A proline at the start of a helix is the landmark of this site on the stress-response A/B barrel domain-containing protein from Armatimonadota. Beyond it runs an alanine-rich surface, and alongside lies another helix bearing glutamates. We follow a minibinder that faces the site with two helices of its own, making each substitution on the best design so far. All structures and binding effects here are inferred by computation, and none has been observed in an experiment.

Target sequence: MFFHAVYFYPREDAQPGDAEALAEGCRTLASIPGLTFFSVGHAAGTPREVVDNSYAVALLTAFADTAGHDVYQDHPVHLAFIAANKHLWSRVQVYDSIVE

Starting binder sequence: SGLELIKLSAEDEAEIERLKAMFVRLLRNILQLYYNAMLAYKLAAAKGSERPELRRELEALYRAEIERRIAEELPIFEAKVRRRIRRRRAAAAG

Structure prediction before any mutation:
């Protein structure tokens, strides 16, 4: 199983509602075939110092294998999502992991 | 690069045009949702007497911005699609 975990960080000039707009944009990705897990959320705000609460949106996805992730990456819906929403983040942190 | 030498068929070019049309529709819909939300936010912050004129101004601004962003992104999308189709043809030829 392939996990694709994406954390979008806000811009310094973020407007009210930008995080919600980005989350709605992320939800359009749910229609892409091959997803075995899909979620969109935000930082839970738990207090430990090791917890990064500074991201705006978490997009957590899973696929059966690397090939499913490759189809997702090149899908027109995913490319349209990036094009429409890339102005809403300052950076993206990605963790791709294989679960055995 | 060697991929630019790969000749695309009429069917490949038709596929590219279908994918471009799909991308434009998807991108416009997503951008419209964003700017509708931004419009609502800006109008809520304005005085009621100013809202009709502000709405007209922002709607025109956002419409132009949507089309500008589509025009900016479409060539980038097309280049990715053309590269992918050429890779597919190279793999089939090997």
């Amino acid at each position: 199983m392939f996990f694709h975990a994406v954390y979008f960080y806000p811009r310094e000039d973020a407007q009210p509602g930008d995080a919600e707009a980005l989350a709605e944009g992320c939800r359009t990705l749910a229609s892409i075939p091959g997803l075995t897990f899909f979620s969109v959320g935000h930082a839970a705000g738990t207090p430990r110092e090791v917890v990064d609460n500074s991201y705006a949106v978490a997009l957590l996805t899973a696929f059966a294998d690397t090939a499913g992730h490759d189809v997702y990456q090149d899908h027109p819906v995913h490319l349209a999502f990036i094009a429409a929403n890339k102005h809403l983040w300052s950076r993206v942190q990605v963790y791709d992991s294989i679960v055995e | 690069s060697g991929l630019e030498l790969i000749k695309l068929s009429a069917e490949d070019e038709a596929e590219i045009e279908r994918l471009k049309a799909m991308f434009v529709r998807l991108l416009r819909n997503i951008l419209q949702l964003y700017y509708n939300a931004m419009l609502a936010y800006k109008l809520a912050a304005a005085k009621g007497s100013e809202r009709p004129e502000l709405r007209r101004e922002l709607e025109a601004l956002y419409r132009a911005e949507i089309e500008r962003r589509i025009a900016e992104e479409l060539p980038i999308f097309e280049a990715k699609v053309r590269r992918r189709i050429r890779r597919r043809r190279a793999a089939a030829a090997g």

Following E53A, in the binder's second helix, the design is predicted to bind about as tightly as the starting one. Neither glutamate nor alanine makes a lasting contact with the target, so removing this charge probably leaves the interface undisturbed. We keep E53.

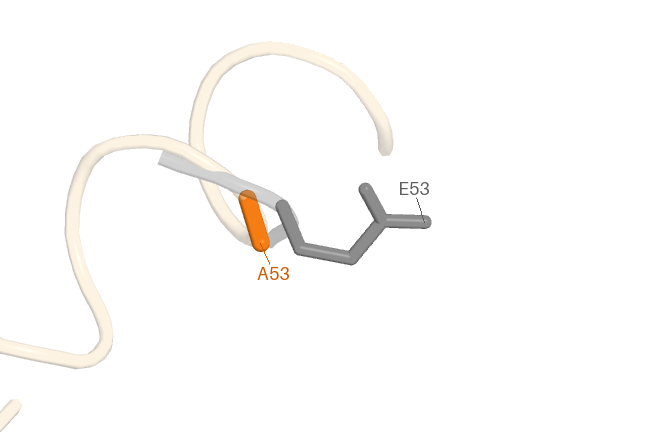
E53A, with no target residue near enough to draw; close-ups show the old side chain in gray, the new in orange and target residues in blue. The close-ups each come from a single predicted structure, whose polar contacts are dashed; the text counts only contacts that most of the models share.

Consider R69K, also in the second helix. Relative to the starting design, predicted affinity is neither raised nor lowered. Arginine hydrogen-bonds to the target's H87 and to the backbone of its A83 and A84, whereas lysine only grazes A84 and H87. Surface hydrogen bonds compete with water, which may be why losing them costs so little. R69 stays.

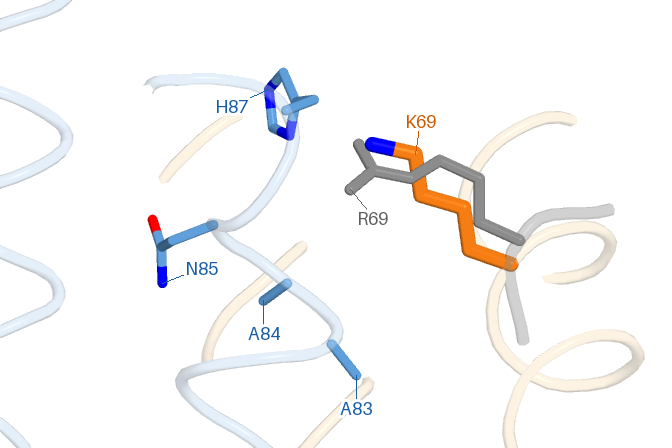
R69K beside target residues A83, A84, N85 and H87.

If we introduce E73W, one turn along, the model shows looser binding. Glutamate rests against the target's A83 and forms a salt bridge with its K86. With tryptophan, the binder cannot be placed reliably, so we have no new contacts to inspect. Lost charge and added bulk are both plausible causes, and we keep E73.

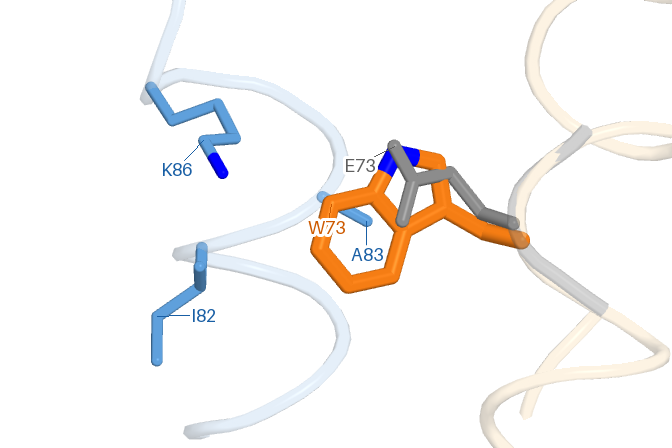
E73W beside target residues I82, A83 and K86.

Following Y41L, in the first helix, the binder is expected to hold the target about as tightly as before. Tyrosine lies against P16 in a target loop, while leucine only brushes P16 and G17. The ring's contact seems to add little in this setting, and the starting design remains our reference.

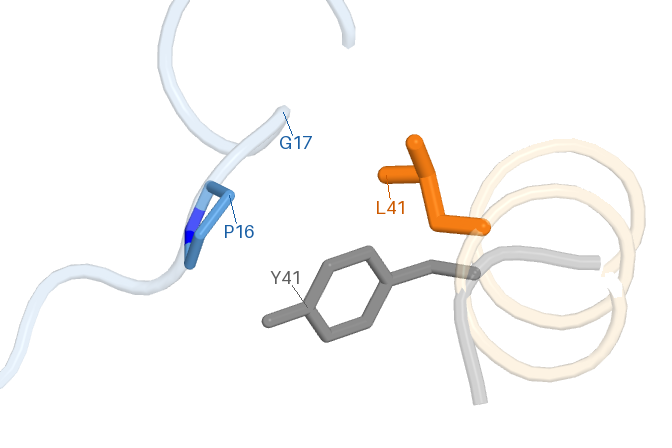
Y41L beside target residues P16 and G17.

Consider L27F, in the middle of the first helix. Computed affinity is lowered. Leucine sits against the target's A83 and A84, and the phenylalanine design has no dependable bound arrangement. Alanines let a neighboring helix come very close, perhaps leaving too little room for a rigid ring. L27 stays.

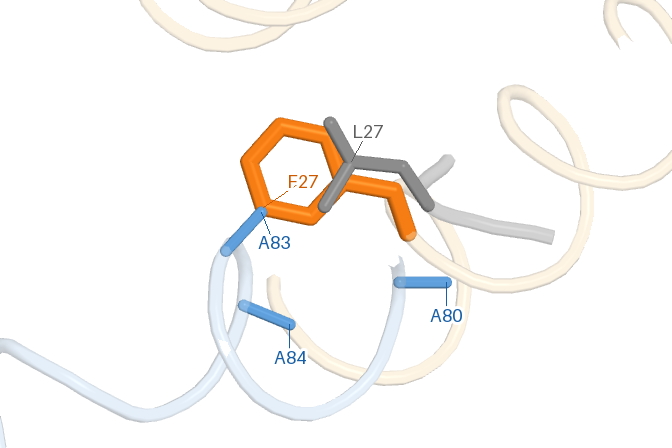
L27F beside target residues A80, A83 and A84.

If we introduce L33R and A37V together in the first helix, we see much tighter predicted binding. Neither original residue has a steady contact with the target. Now R33 lies along the target's E24 and T28 and forms a salt bridge with E24, while V37 meets its E20, A21 and E24. Arginine complements the acidic helix, and valine offers more nonpolar surface than alanine.

Elsewhere, the binder's I30 reaches target T28, and its M38 and Y41 reach target G17. Binder F23 leaves target L79, and binder R69 and R84 lose their hydrogen bonds to the target backbone at A83 and D74, respectively. Engaging the acidic helix apparently outweighs these losses, though we cannot divide the credit between the substitutions. Both are carried forward in the best design so far.

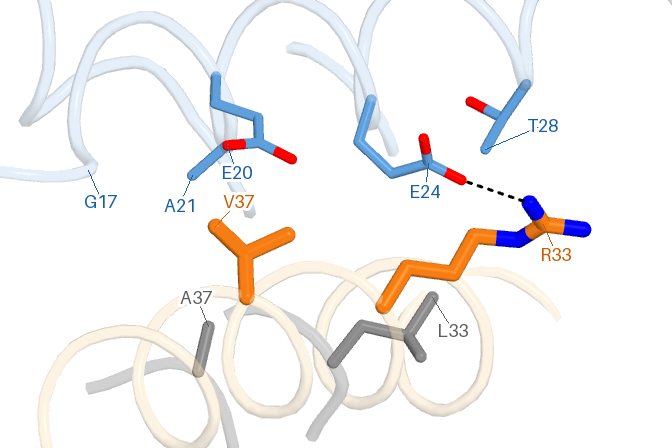
L33R and A37V beside target residues G17, E20, A21, E24 and T28.

Following L27E and E73I, the binder is predicted to bind far less tightly than the best design so far. Both original residues touch the target's A83, with L27 also meeting its A84 and E73 pairing with its K86. The new design yields no trustworthy complex. It puts a charge against a nonpolar patch and removes another from a salt bridge, and either could be responsible. Neither substitution is kept.

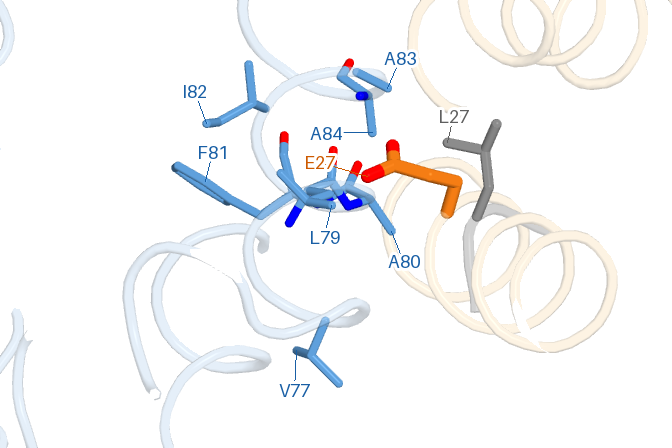
L27E, overlaid on the earlier design's pose, near target residues including A80, A83 and A84.

Consider F23V, in the first helix. Relative to the best design so far, modelled affinity is sharply lowered. Phenylalanine covers the target's A80 and A83, whereas valine scarcely reaches its P76 and A80. New contacts from binder L27 to target A80 and binder R84 to target D74 do not compensate. Because alanines protrude so little, the binder probably has to supply the reach here. We keep F23.

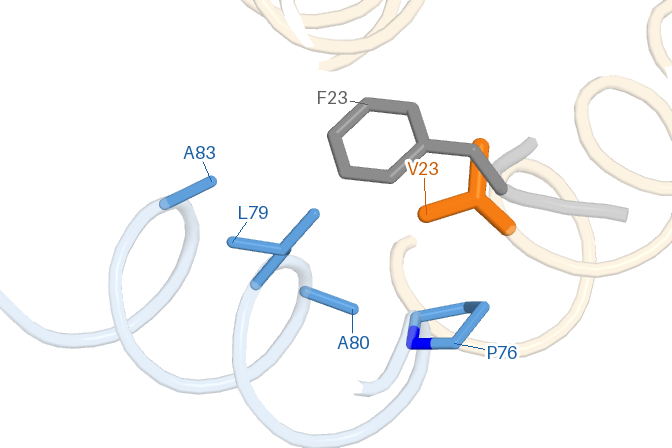
F23V beside target residues P76, L79, A80 and A83.

If we introduce F23A instead, the prediction is much looser binding. A methyl group replaces the ring that covers the target's A80 and A83, and the binder's placement becomes uncertain. Like valine, alanine seems too small for this space, so F23 stays.

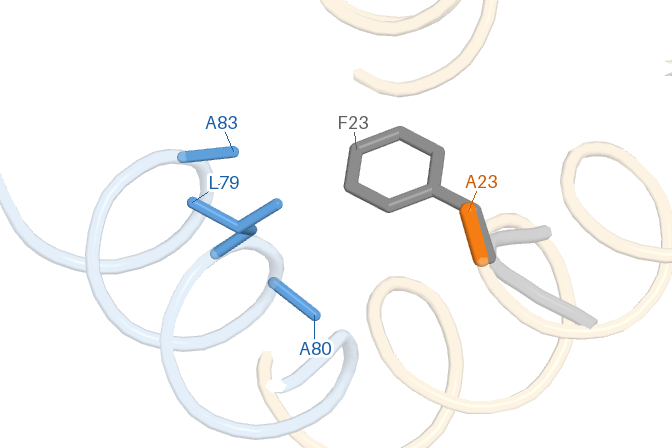
F23A, overlaid on the earlier design's pose, near target residues L79, A80 and A83.

Following E73D, the binder is expected to bind less tightly. Aspartate preserves both the contact with target A83 and the salt bridge with target K86, and binder F23 even regains target L79. The contacts therefore do not explain the decline, although a shorter side chain might make the same pairing with poorer geometry. We retain glutamate.

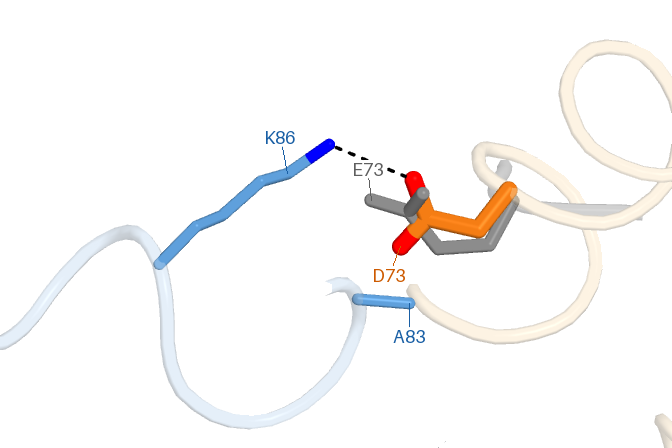
E73D beside target residues A83 and K86.

Consider L26V, in the first helix. Predicted affinity is essentially unchanged. Leucine touches the target's P76 and V77, while valine touches its V77 and A80. The binder's F23, L27 and V37 also pick up target L79, A80 and G17, respectively. Extra contacts need not mean extra stability, and this substitution is not carried forward.

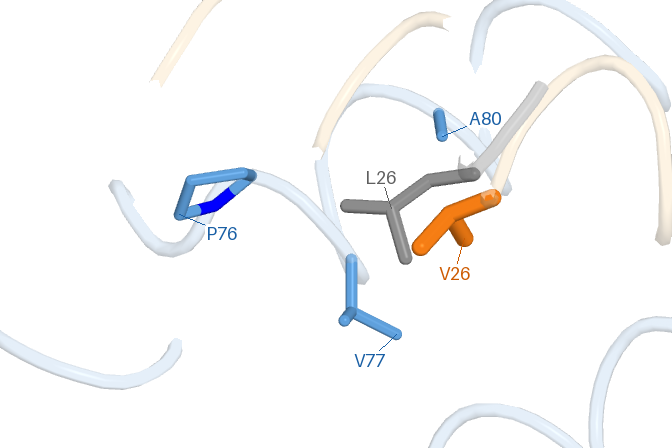
L26V beside target residues P76, V77 and A80.

If we introduce E73Q, computed binding is much looser. Glutamine is nearly the shape of glutamate but cannot form its salt bridge with target K86, and no reliable bound structure emerges. Read alongside tryptophan and aspartate, this suggests that both negative charge and length matter here. E73 stays.

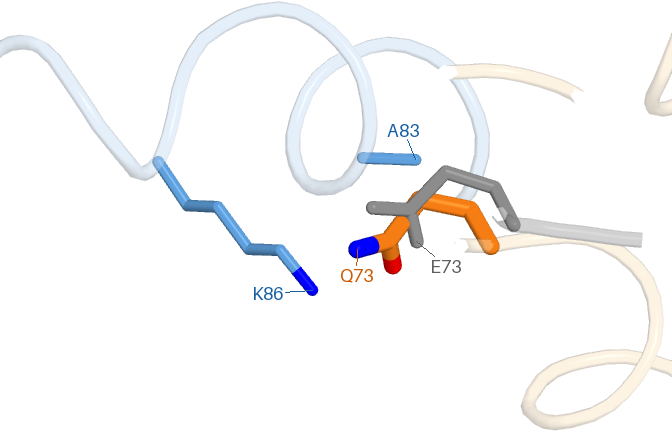
E73Q, overlaid on the earlier design's pose, near target residues A83 and K86.

Following A40R, in the first helix, the binder is predicted to bind more tightly. Alanine has no steady partner, but arginine reaches the target's E20 and forms a salt bridge. The likely benefit is another charge pair along the acidic helix, made from a position with no contact to sacrifice. R40 joins R33 and V37 in the best design so far.

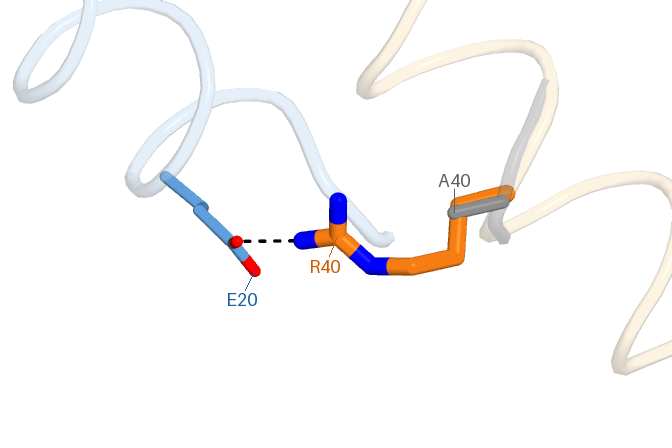
A40R beside target residue E20.

Consider L26A. Relative to the best design so far, modelled affinity is raised. Alanine keeps leucine's contact with target V77 but gives up target P76, which the binder's L19 and F77 now meet. Binder V37 also gains target G17. In exchange, binder L27 and Y41 lose their packing against target A83 and E20, respectively, and binder R69 loses its hydrogen bond to target H87.

A very small side chain may let the helices settle differently around the proline. Valine, tried on an earlier design, perhaps does not free enough room to help. We carry A26 forward.

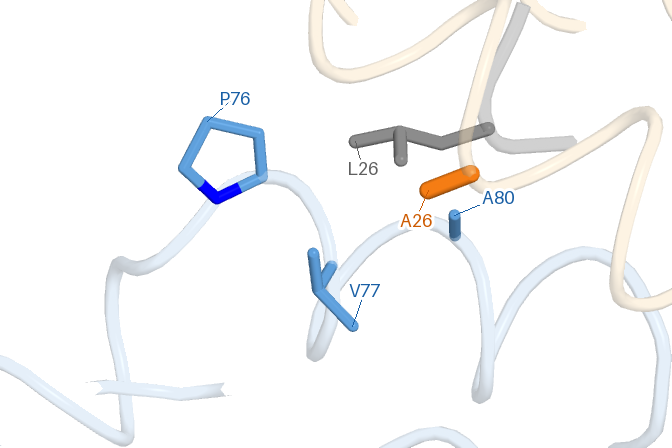
L26A beside target residues P76, V77 and A80.

If we introduce Y41H, predicted binding holds steady. Like tyrosine in the best design so far, histidine lies against the target's P16 and G17 and hydrogen-bonds to its E20. One polar ring appears able to stand in for the other, and we keep Y41.

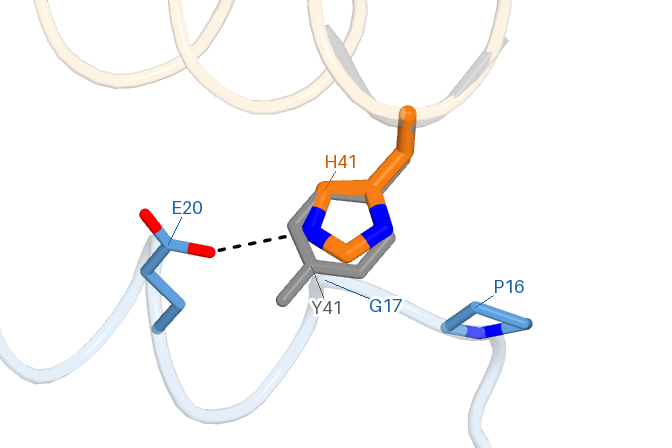
Y41H beside target residues P16, G17 and E20.

Following F23I and Y41L, the binder is expected to bind far less tightly. F23 spans the target's L79 and A80, but isoleucine reaches only A80. L41 just skims the target's P16 and G17 and lacks tyrosine's hydrogen bond to E20. Binder L27 also loses target A84, and binder M38 loses target G17. The earlier single substitutions point toward position 23 as the main cause, but this pair does not isolate it. Neither is kept.

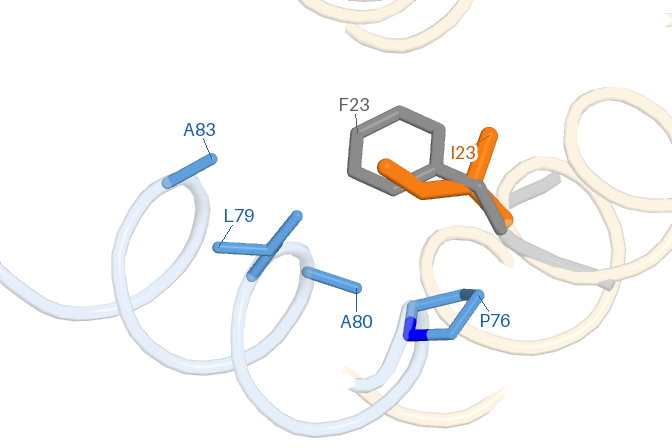
F23I beside target residues P76, L79, A80 and A83.

Consider R33K. Computed affinity is neither raised nor lowered. Lysine keeps arginine's contact with target T28 but loses the salt bridge to target E24. Meanwhile, binder E73 regains its bridge to target K86, which is absent from the best design so far. These changes may offset each other, or a positive charge near the acidic helix may be enough. R33 stays.

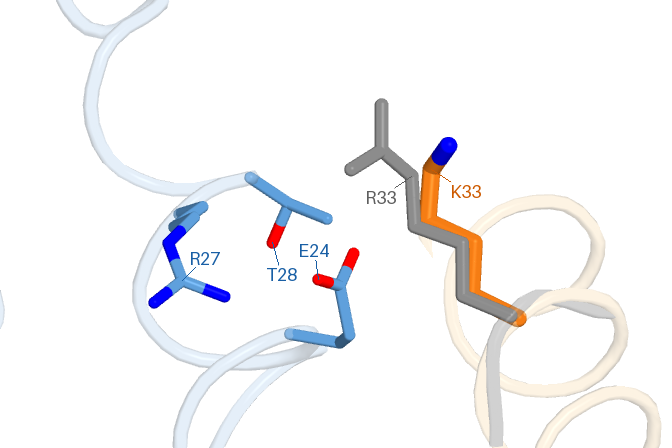
R33K beside target residues E24, R27 and T28.

If we introduce K80L, in the second helix, the model shows steady binding. Both side chains rest against the target's L79, suggesting that lysine contributes through its hydrocarbon stem, which leucine can replace. We keep K80.

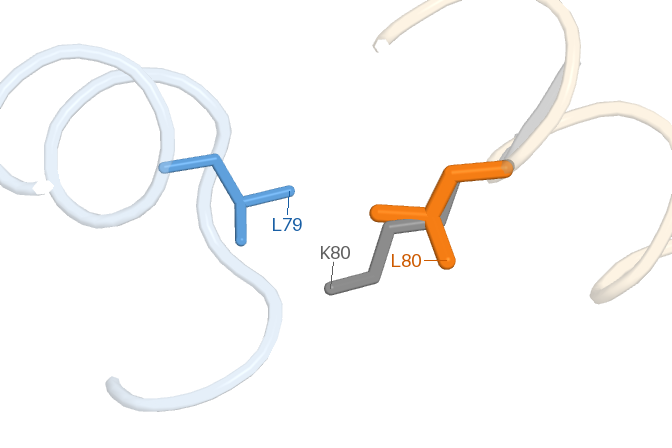
K80L beside target residue L79.

The best design overall carries L26A, L33R, A37V and A40R. It is predicted to bind far more tightly than the starting design, and its interface is modelled with confidence.

Final binder sequence: SGLELIKLSAEDEAEIERLKAMFVRALRNILQRYYNVMLRYKLAAAKGSERPELRRELEALYRAEIERRIAEELPIFEAKVRRRIRRRRAAAAG

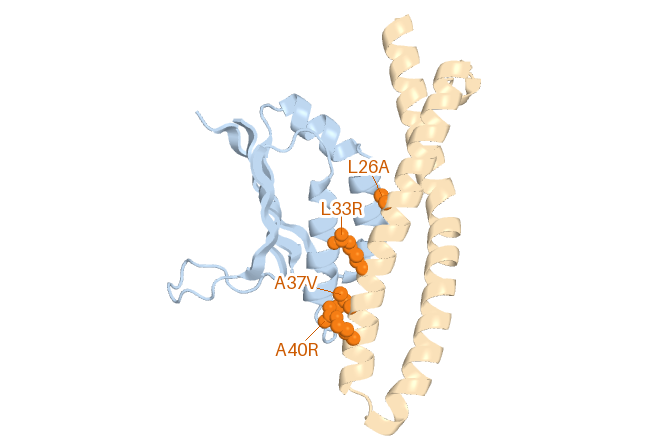
The whole final complex, with the target in pale blue, the binder in pale orange and side chains that differ from the start as orange spheres.

For this target, the predictions favor a nonpolar face fitted closely to the helix that begins at its P76. The binder's first helix supplies most of that face: a large ring at 23 over target L79 and A80, leucine at 27 over target A80 and A84, and a small alanine at 26 against target V77. The binder's L19, M22, I30, L31, Y34 and F77 extend the modelled interface, although no substitution tests them.

Beside this face, the predictions favor complementary charge. Arginine at binder position 40 pairs with target E20, and a long positive side chain at 33, together with valine at 37, engages the same acidic helix. Glutamate is preferred at binder position 73, even though the final model shows it touching target A83 without the bridge to K86. Binder positions 41, 53, 69 and 80 tolerate the single substitutions tried. The changes to avoid, by these predictions, are shrinking F23, replacing E73, and putting a bulky ring or, less certainly, a negative charge at position 27.